The binder covered a patch on a NUDIX domain-containing protein from Cyanobacteriota where an exposed β-strand ran beside a short helical stretch. The strand offered backbone hydrogen bonds, and the surface around it mixed hydrophobic and charged side chains.

Target: MNYPVSERVGAFIIRKNVKSLYELLLFEHPDCEESPIQIPGGGIESGESIEAALNREIHEESGLTNLKIIRKLGIADICWLDTKITNRRHCFLLEASFITRDRWEHIVHGDGIDAGFRFSYFWHRPAIDFTLPDEFRVFMTPHHIPELYNSVS

Starting binder: MRRKIKKEDVEIVKEEEYFLFKLKSSGKTFKAIKDKDNPKVLYQDPKQSVFVRPDGSYVKVRNDEGVDDEEFEELYEEGKDLLKILKELLEE

Co-folded model of the target and the binder:
């Protein structure tokens, strides 16, 4: 299947909590409960590097800046048969242990479809769970992000 | 002409939120999500993950080293066969 590709980024942002256990940053949509829990991310703009898009989307959607990239996790290709588009998401693991806030809300910046919407952020210790969209859930494994799974006794 | 997977080719273990489908020939295990509105089949190993959705849409995860395209195609076709079996089980 060789549909047109939409290039995108995804940010798996982790921190160590006070017990030295890693948590993943997630957000929900308080004004639209039908929307799934997600991570920051979005489209790469024309002429924009992958890293620039990553930092821009993190800033626009969460307000966060200057996060350290730990590593690239991989590429998730989501092939949508109804729209005949492949979303190619370059996914990264980032460190944010300097952030001590447990919850905050952010009004999305920029000129995208989400601009002006309210995202509500919280930190989560993962279990095997199917609440994340498929393109993010595939990275929630001990092989991709051992930090989230291996810090317990 | 690959051979389609039939229910007799699969060992099925019932869990609360999913079936485990184990292919008898290869030992590969898939998770079949019990959701009548959005049934899906997931394969994961250390190298790759493949989700197959009701309409044949998929998610494929790879690293920069890539994944064997032939192995992915096999997993995707197996996942589609298993999705049909899942839909039948959910109608029961």
């Amino acid at each position: 299947m060789n549909y047109p590709v939409s290039e995108r980024v995804g940010a798996f942002i982790i921190r160590k909590n006070v017990k030295s256990l890693y948590e993943l940053l997630l957000f929900e949509h308080p004004d639209c409960e039908e929307s799934p829990i997600q991570i920051p991310g979005g489209g790469i703009e024309s002429g924009e590097s992958i890293e620039a898009a990553l930092n821009r989307e993190i800033h626009e959607e969460s307000g966060l800046t200057n996060l350290k990239i730990i590593r690239k996790l991989g590429i998730a290709d989501i092939c949508w048969l109804d729209t005949k588009i492949t979303n190619r998401r370059h996914c990264f693991l980032l460190e944010a242990s300097f952030i001590t806030r447990d919850r905050w809300e952010h009004i999305v910046h920029g000129d995208g479809i989400d601009a002006g919407f309210r995202f509500s952020y919280f930190w989560h210790r993962p279990a095997i769970d199917f609440t994340l969209p498929d393109e993010f859930r595939v990275f929630m494994t001990p092989h991709h992000i051992p930090e989230l799974y291996n810090s317990v006794s | 002409m690959r051979r389609k997977i039939k229910k007799e080719d699969v060992e099925i273990v019932k869990e609360e939120e999913y079936f485990l489908f184990k292919l008898k020939s290869s030992g590969k295990t898939f998770k079949a999500i019990k959701d009548k509105d959005n049934p899906k089949v997931l394969y994961q190993d250390p190298k790759q993950s493949v989700f197959v959705r009701p309409d044949g849409s998929y998610v494929k995860v790879r690293n920069d080293e890539g994944v064997d395209d032939e192995e992915f195609e096999e997993l995707y076709e197996e996942g589609k066969d298993l999705l049909k079996i899942l839909k039948e089980l959910l109608e029961e």

The binder's sixth strand paired with target I75, D77 and C79, while binder F51, V59 and V61 gathered around V138 on the target helix. All structures and outcomes here were computed, and none was measured experimentally.

## Candidate 1

G56L, D64F and Y76W together scored below the starting design. D64F removed the charge that had paired with target K72, while the other replacements added bulk near target L81 and M1. The lost salt bridge may have mattered, but the complex was too uncertain to show the new contacts.

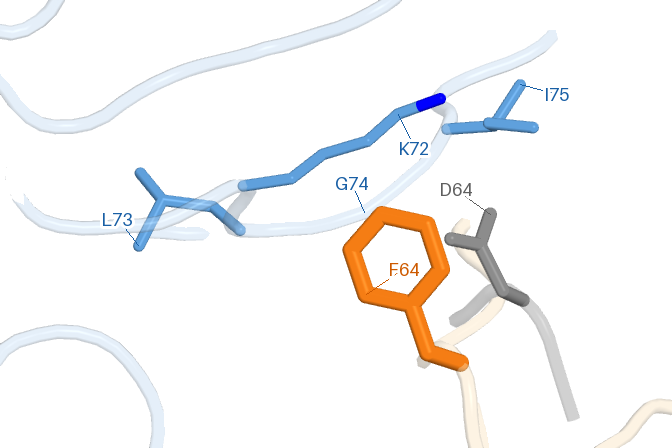
D64F beside target K72 through I75, with the old side chain gray, the new one orange and the target residues blue. These views use one predicted model apiece and draw its polar contacts as dashes; the text follows the consensus of the predictions, so the two can differ.

## Candidate 2

With S57M, V61A and R62E, the modelled interaction became much weaker, and no reliable binding geometry emerged. Binder V61 had rested against target A76, V138 and F139, a space alanine would fill poorly. R62E also put a negative charge where arginine had paired with target D77.

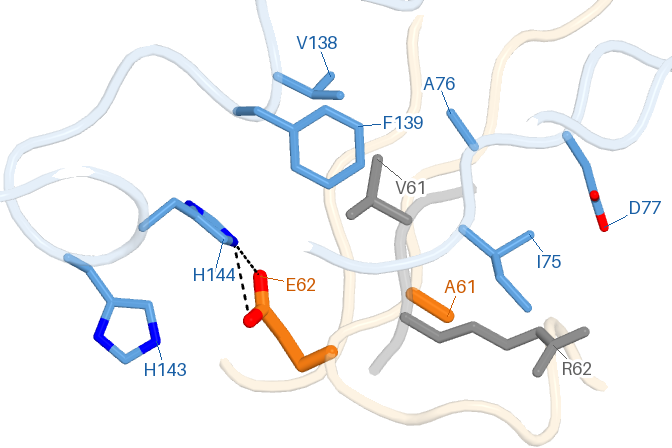
R62E and V61A with target I75, A76, D77, V138 and F139.

## Candidate 3

The combination of F51Y, S57Y and Y76F underperformed the start in silico. It added a hydroxyl to the ring lying against target D134, R137 and V138, and a large ring where serine had grazed target C79 through L81. Crowding was plausible, though the binder could not be placed with confidence.

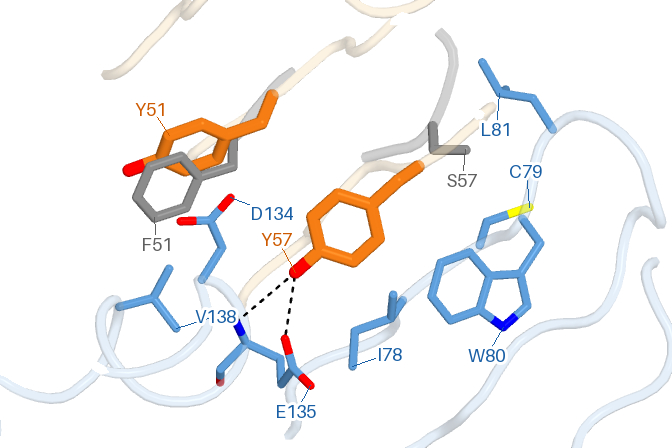
S57Y and F51Y near target W80, L81, D134 and V138.

## Candidate 4

K31L, P46Y and S57W were predicted to be deleterious as a set. The original residues had only brushed the target, at F130, H143 and C79 through L81 respectively. Those light contacts did not explain the decline, and the new ones were unresolved.

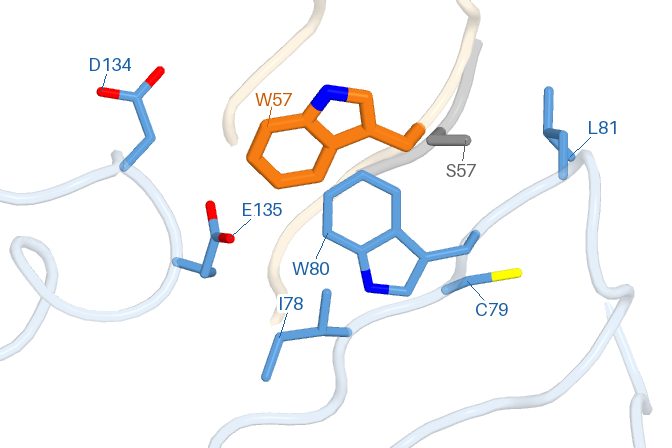
S57W with target I78 through L81, D134 and E135.

## Candidate 5

Q44S, S57V and D64Q scored below the start, which remained the current lead. Serine may have been too short to keep binder Q44's hydrogen bond to the target V138 backbone, and neutral Q64 could not form a salt bridge with target K72. No dependable structure was available to check either idea.

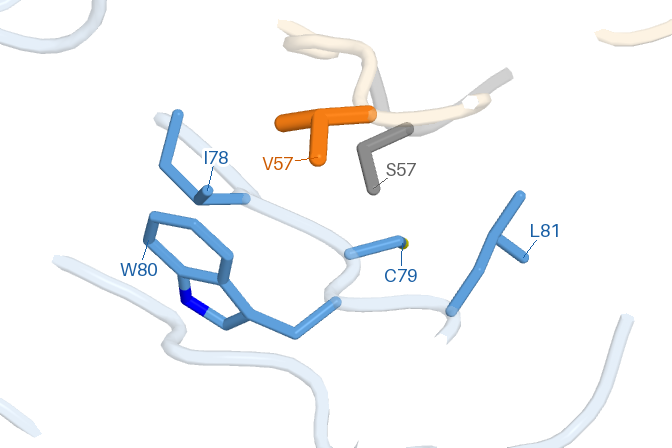
S57V alongside target I78, C79, W80 and L81.

## Candidate 6

The candidate carrying Q44Y, F51I and R62D outperformed the start in silico and became the current lead. Binder D62 kept the backbone hydrogen bond to target I75 and formed a salt bridge with target R88, whose charge had matched the old arginine's. In exchange, it faced a like charge at target D77. Binder I51 still touched target D134 and V138, while Y44 made no lasting contact. The gain could not be assigned to any one replacement.

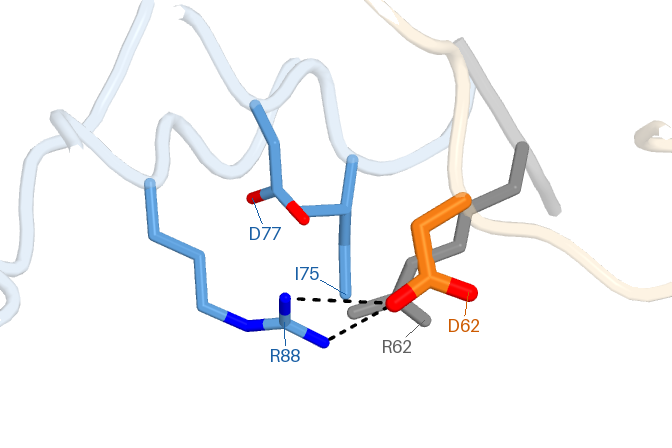
R62D among target I75, D77 and R88.

## Candidate 7

Adding P46A, Q48F and I51N weakened the modelled interaction sharply, leaving the binder's placement uncertain. Binder P46 had leaned on target H143, and I51 on target D134 and V138. A smaller alanine and a polar asparagine probably gave up some of that packing.

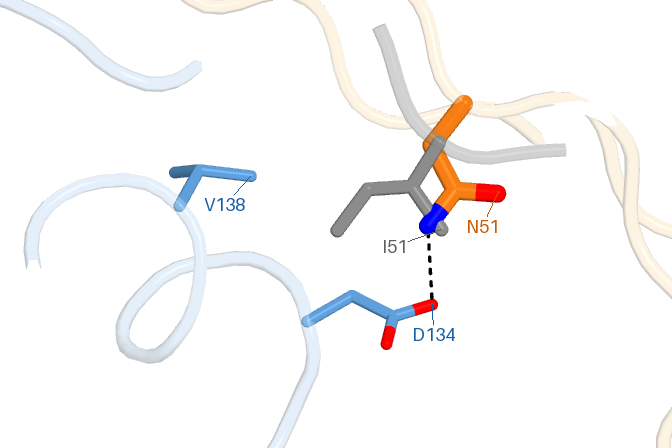
I51N next to target D134 and V138.

## Candidate 8

R53A, V59R and V61A scored far below the current lead. Binder V59 had nestled among target I78, D134, E135 and V138, probably too tight a space for arginine despite the nearby acids. The alanines also trimmed side chains that had met target W80, D134 and V138. No convincing complex was predicted.

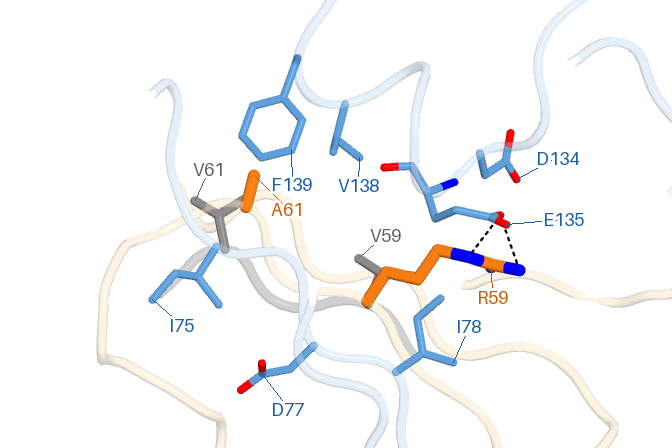
V59R and V61A with target I78, D134, E135, V138 and F139.

## Candidate 9

Y44Q, D62T and N63F were predicted to be strongly beneficial, and all were carried forward. Where binder N63 had skimmed target L73 and H144, phenylalanine settled against target F139 and H144, plausibly extending the hydrophobic interface. Binder T62 retained the backbone bond to target I75, shedding both the salt bridge to R88 and the like charge beside D77. The restored Q44 only grazed target V138.

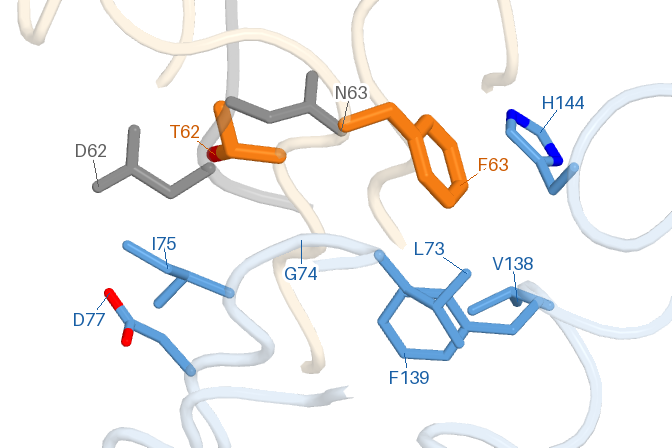
N63F and D62T with target I75, D77, F139 and H144.

## Candidate 10

With S57D, F63I and E73Q, the design underperformed the current lead in silico. Binder I63 still reached target F139 and H144, D57 added a hydrogen bond to the target L81 backbone, and Q73 lost only a faint touch on target M1. The contacts offered no clear cause, though isoleucine may have matched its aromatic neighbours less well than a flat ring.

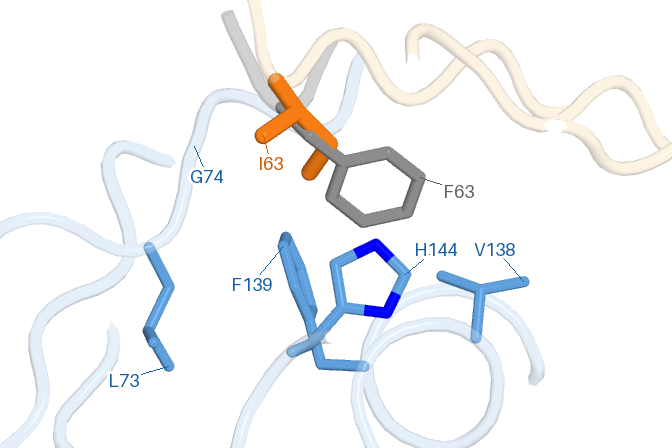
F63I near target L73, V138, F139 and H144.

## Candidate 11

The modelled interaction grew stronger with R53M, K60N and Y76W, making this the current lead. Binder M53 lay against target W80 in place of arginine's salt bridge to target D134, and binder S57 gained a hydrogen bond to the target L81 backbone. N60 kept the backbone pairing with target D77, and W76 stayed on target M1. A better fit around the target's W80 loop may have contributed.

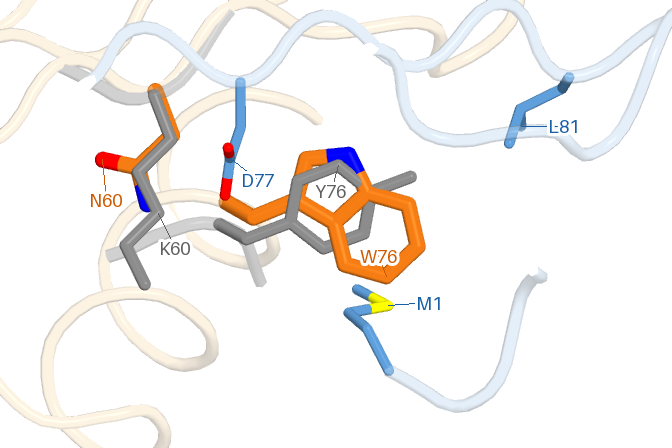
K60N and Y76W with target M1, D77 and L81.

## Candidate 12

Y58F, V61Y and F72Q scored far below the current lead and yielded no trustworthy complex. Tyrosine was probably too large for valine's place among target A76, V138 and F139. Binder F72 had made no consistent target contact, so any effect there may have come through the binder's own fold.

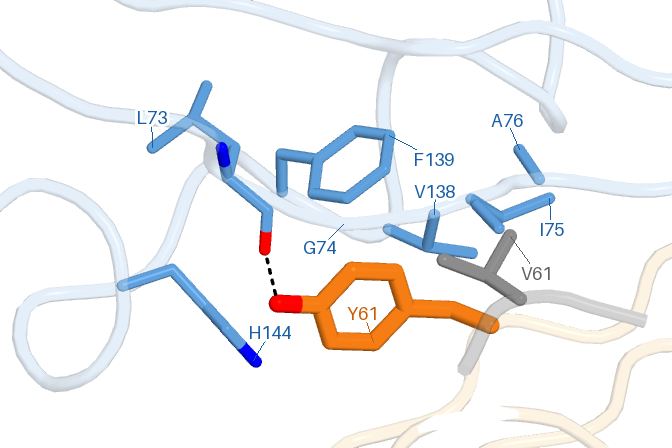
V61Y among target A76, V138, F139 and H144.

## Candidate 13

Y58M, V61Y and F63W were predicted to be highly deleterious. Binder V61 and F63 had both touched target V138 and F139, so enlarging both could have overfilled that patch, although the new arrangement was unclear. Both candidates containing V61Y also replaced Y58, which prevented blaming position 61 alone.

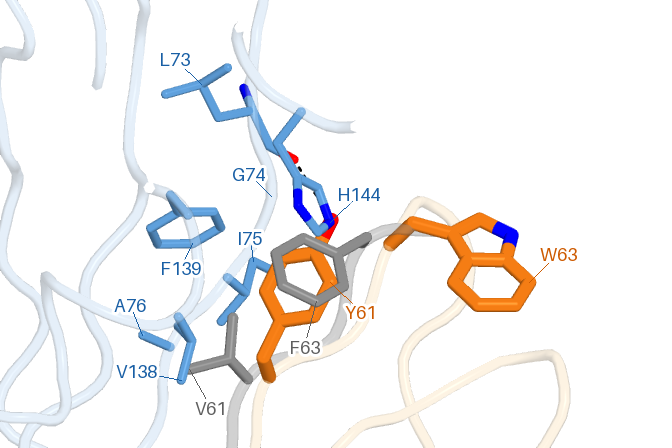
V61Y and F63W beside target A76, V138, F139 and H144.

## Candidate 14

Y58V, N60D and V61T made the modelled interaction far weaker, even though the backbone bonds to target C79 and D77 survived. Binder D60 brought a negative charge close to target D77, and T61 carried a hydroxyl into the nonpolar patch of target A76, V138 and F139. Repulsion and the cost of burying a polar group were both plausible causes.

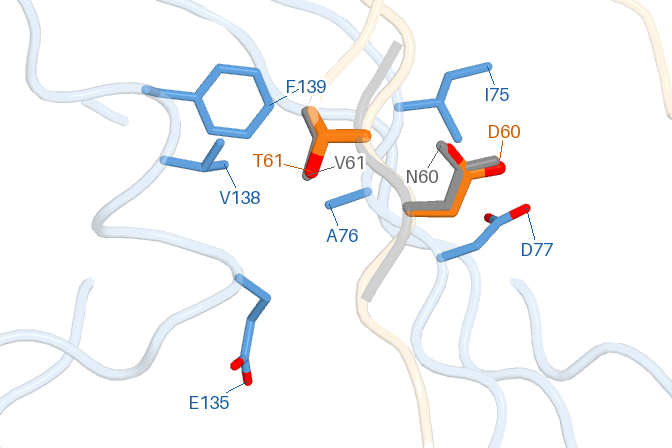
V61T and N60D with target A76, D77, V138 and F139.

## Candidate 15

Together, V13I, I51F and F63N underperformed the current lead by a wide margin in silico. Binder N63 merely brushed target G74 and I75, giving up the ring's contacts with V138, F139 and H144. That loss seemed the likeliest cause, since binder F51 gained contact with target V138 and position 13 had no stable target partner.

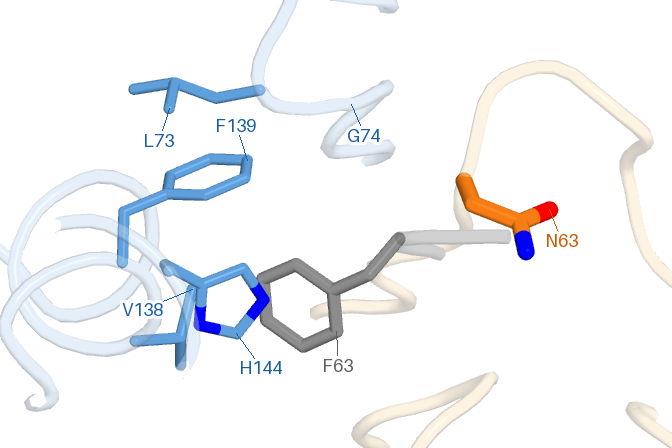
F63N with target G74, V138, F139 and H144.

## Candidate 16

K40E, S49T and N60L were predicted to be roughly neutral and were not kept. Binder T49 preserved the contact with target V138, and L60 the backbone bond to target D77. K40E turned a salt bridge with target D134 into a like-charge pairing. Either that bridge mattered little, or gains such as binder M53 reaching target I78 offset its loss.

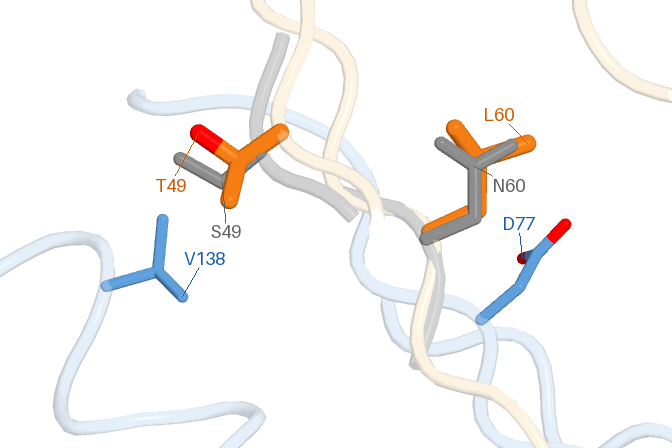
N60L and S49T next to target D77 and V138.

## What the predictions favored

Candidate 11 was the best design overall and scored far above the start, differing from it by F51I, R53M, K60N, R62T, N63F and Y76W.

Final binder: MRRKIKKEDVEIVKEEEYFLFKLKSSGKTFKAIKDKDNPKVLYQDPKQSVIVMPDGSYVNVTFDEGVDDEEFEELWEEGKDLLKILKELLEE

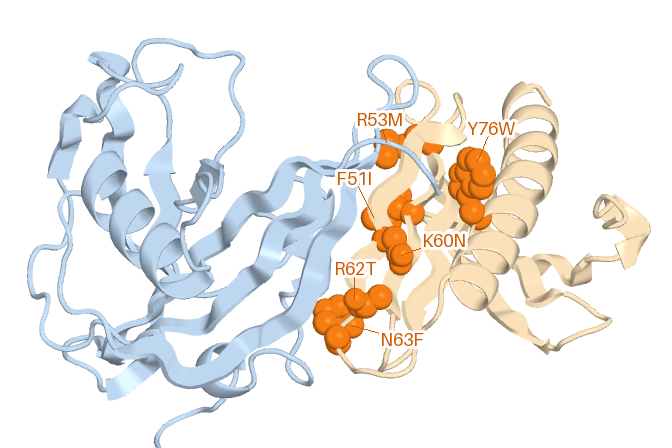
The final complex, with the target pale blue, the binder pale orange and the side chains that differ from the start as orange spheres.

The predictions favored a binder strand whose positions 58, 60 and 62 paired through the backbone with target C79, D77 and I75. Those bonds survived several side-chain changes, and the highest-scoring designs had tyrosine at 58 and uncharged residues at 60 and 62.

Beside that strand, they favored hydrophobic side chains sized to their sites: compact valines at binder 59 and 61 against target I78, A76, V138 and F139, and phenylalanine at 63 against target V138, F139 and H144. Binder I51 and M53 accompanied predicted gains, though no replacement was tested alone.

The choices to avoid, judging from the combinations that scored poorly, were shrinking, enlarging or adding polarity to binder V61, replacing F63, and introducing arginine at 59, asparagine at 51, bulk at 57 or an acid at 60 beside target D77.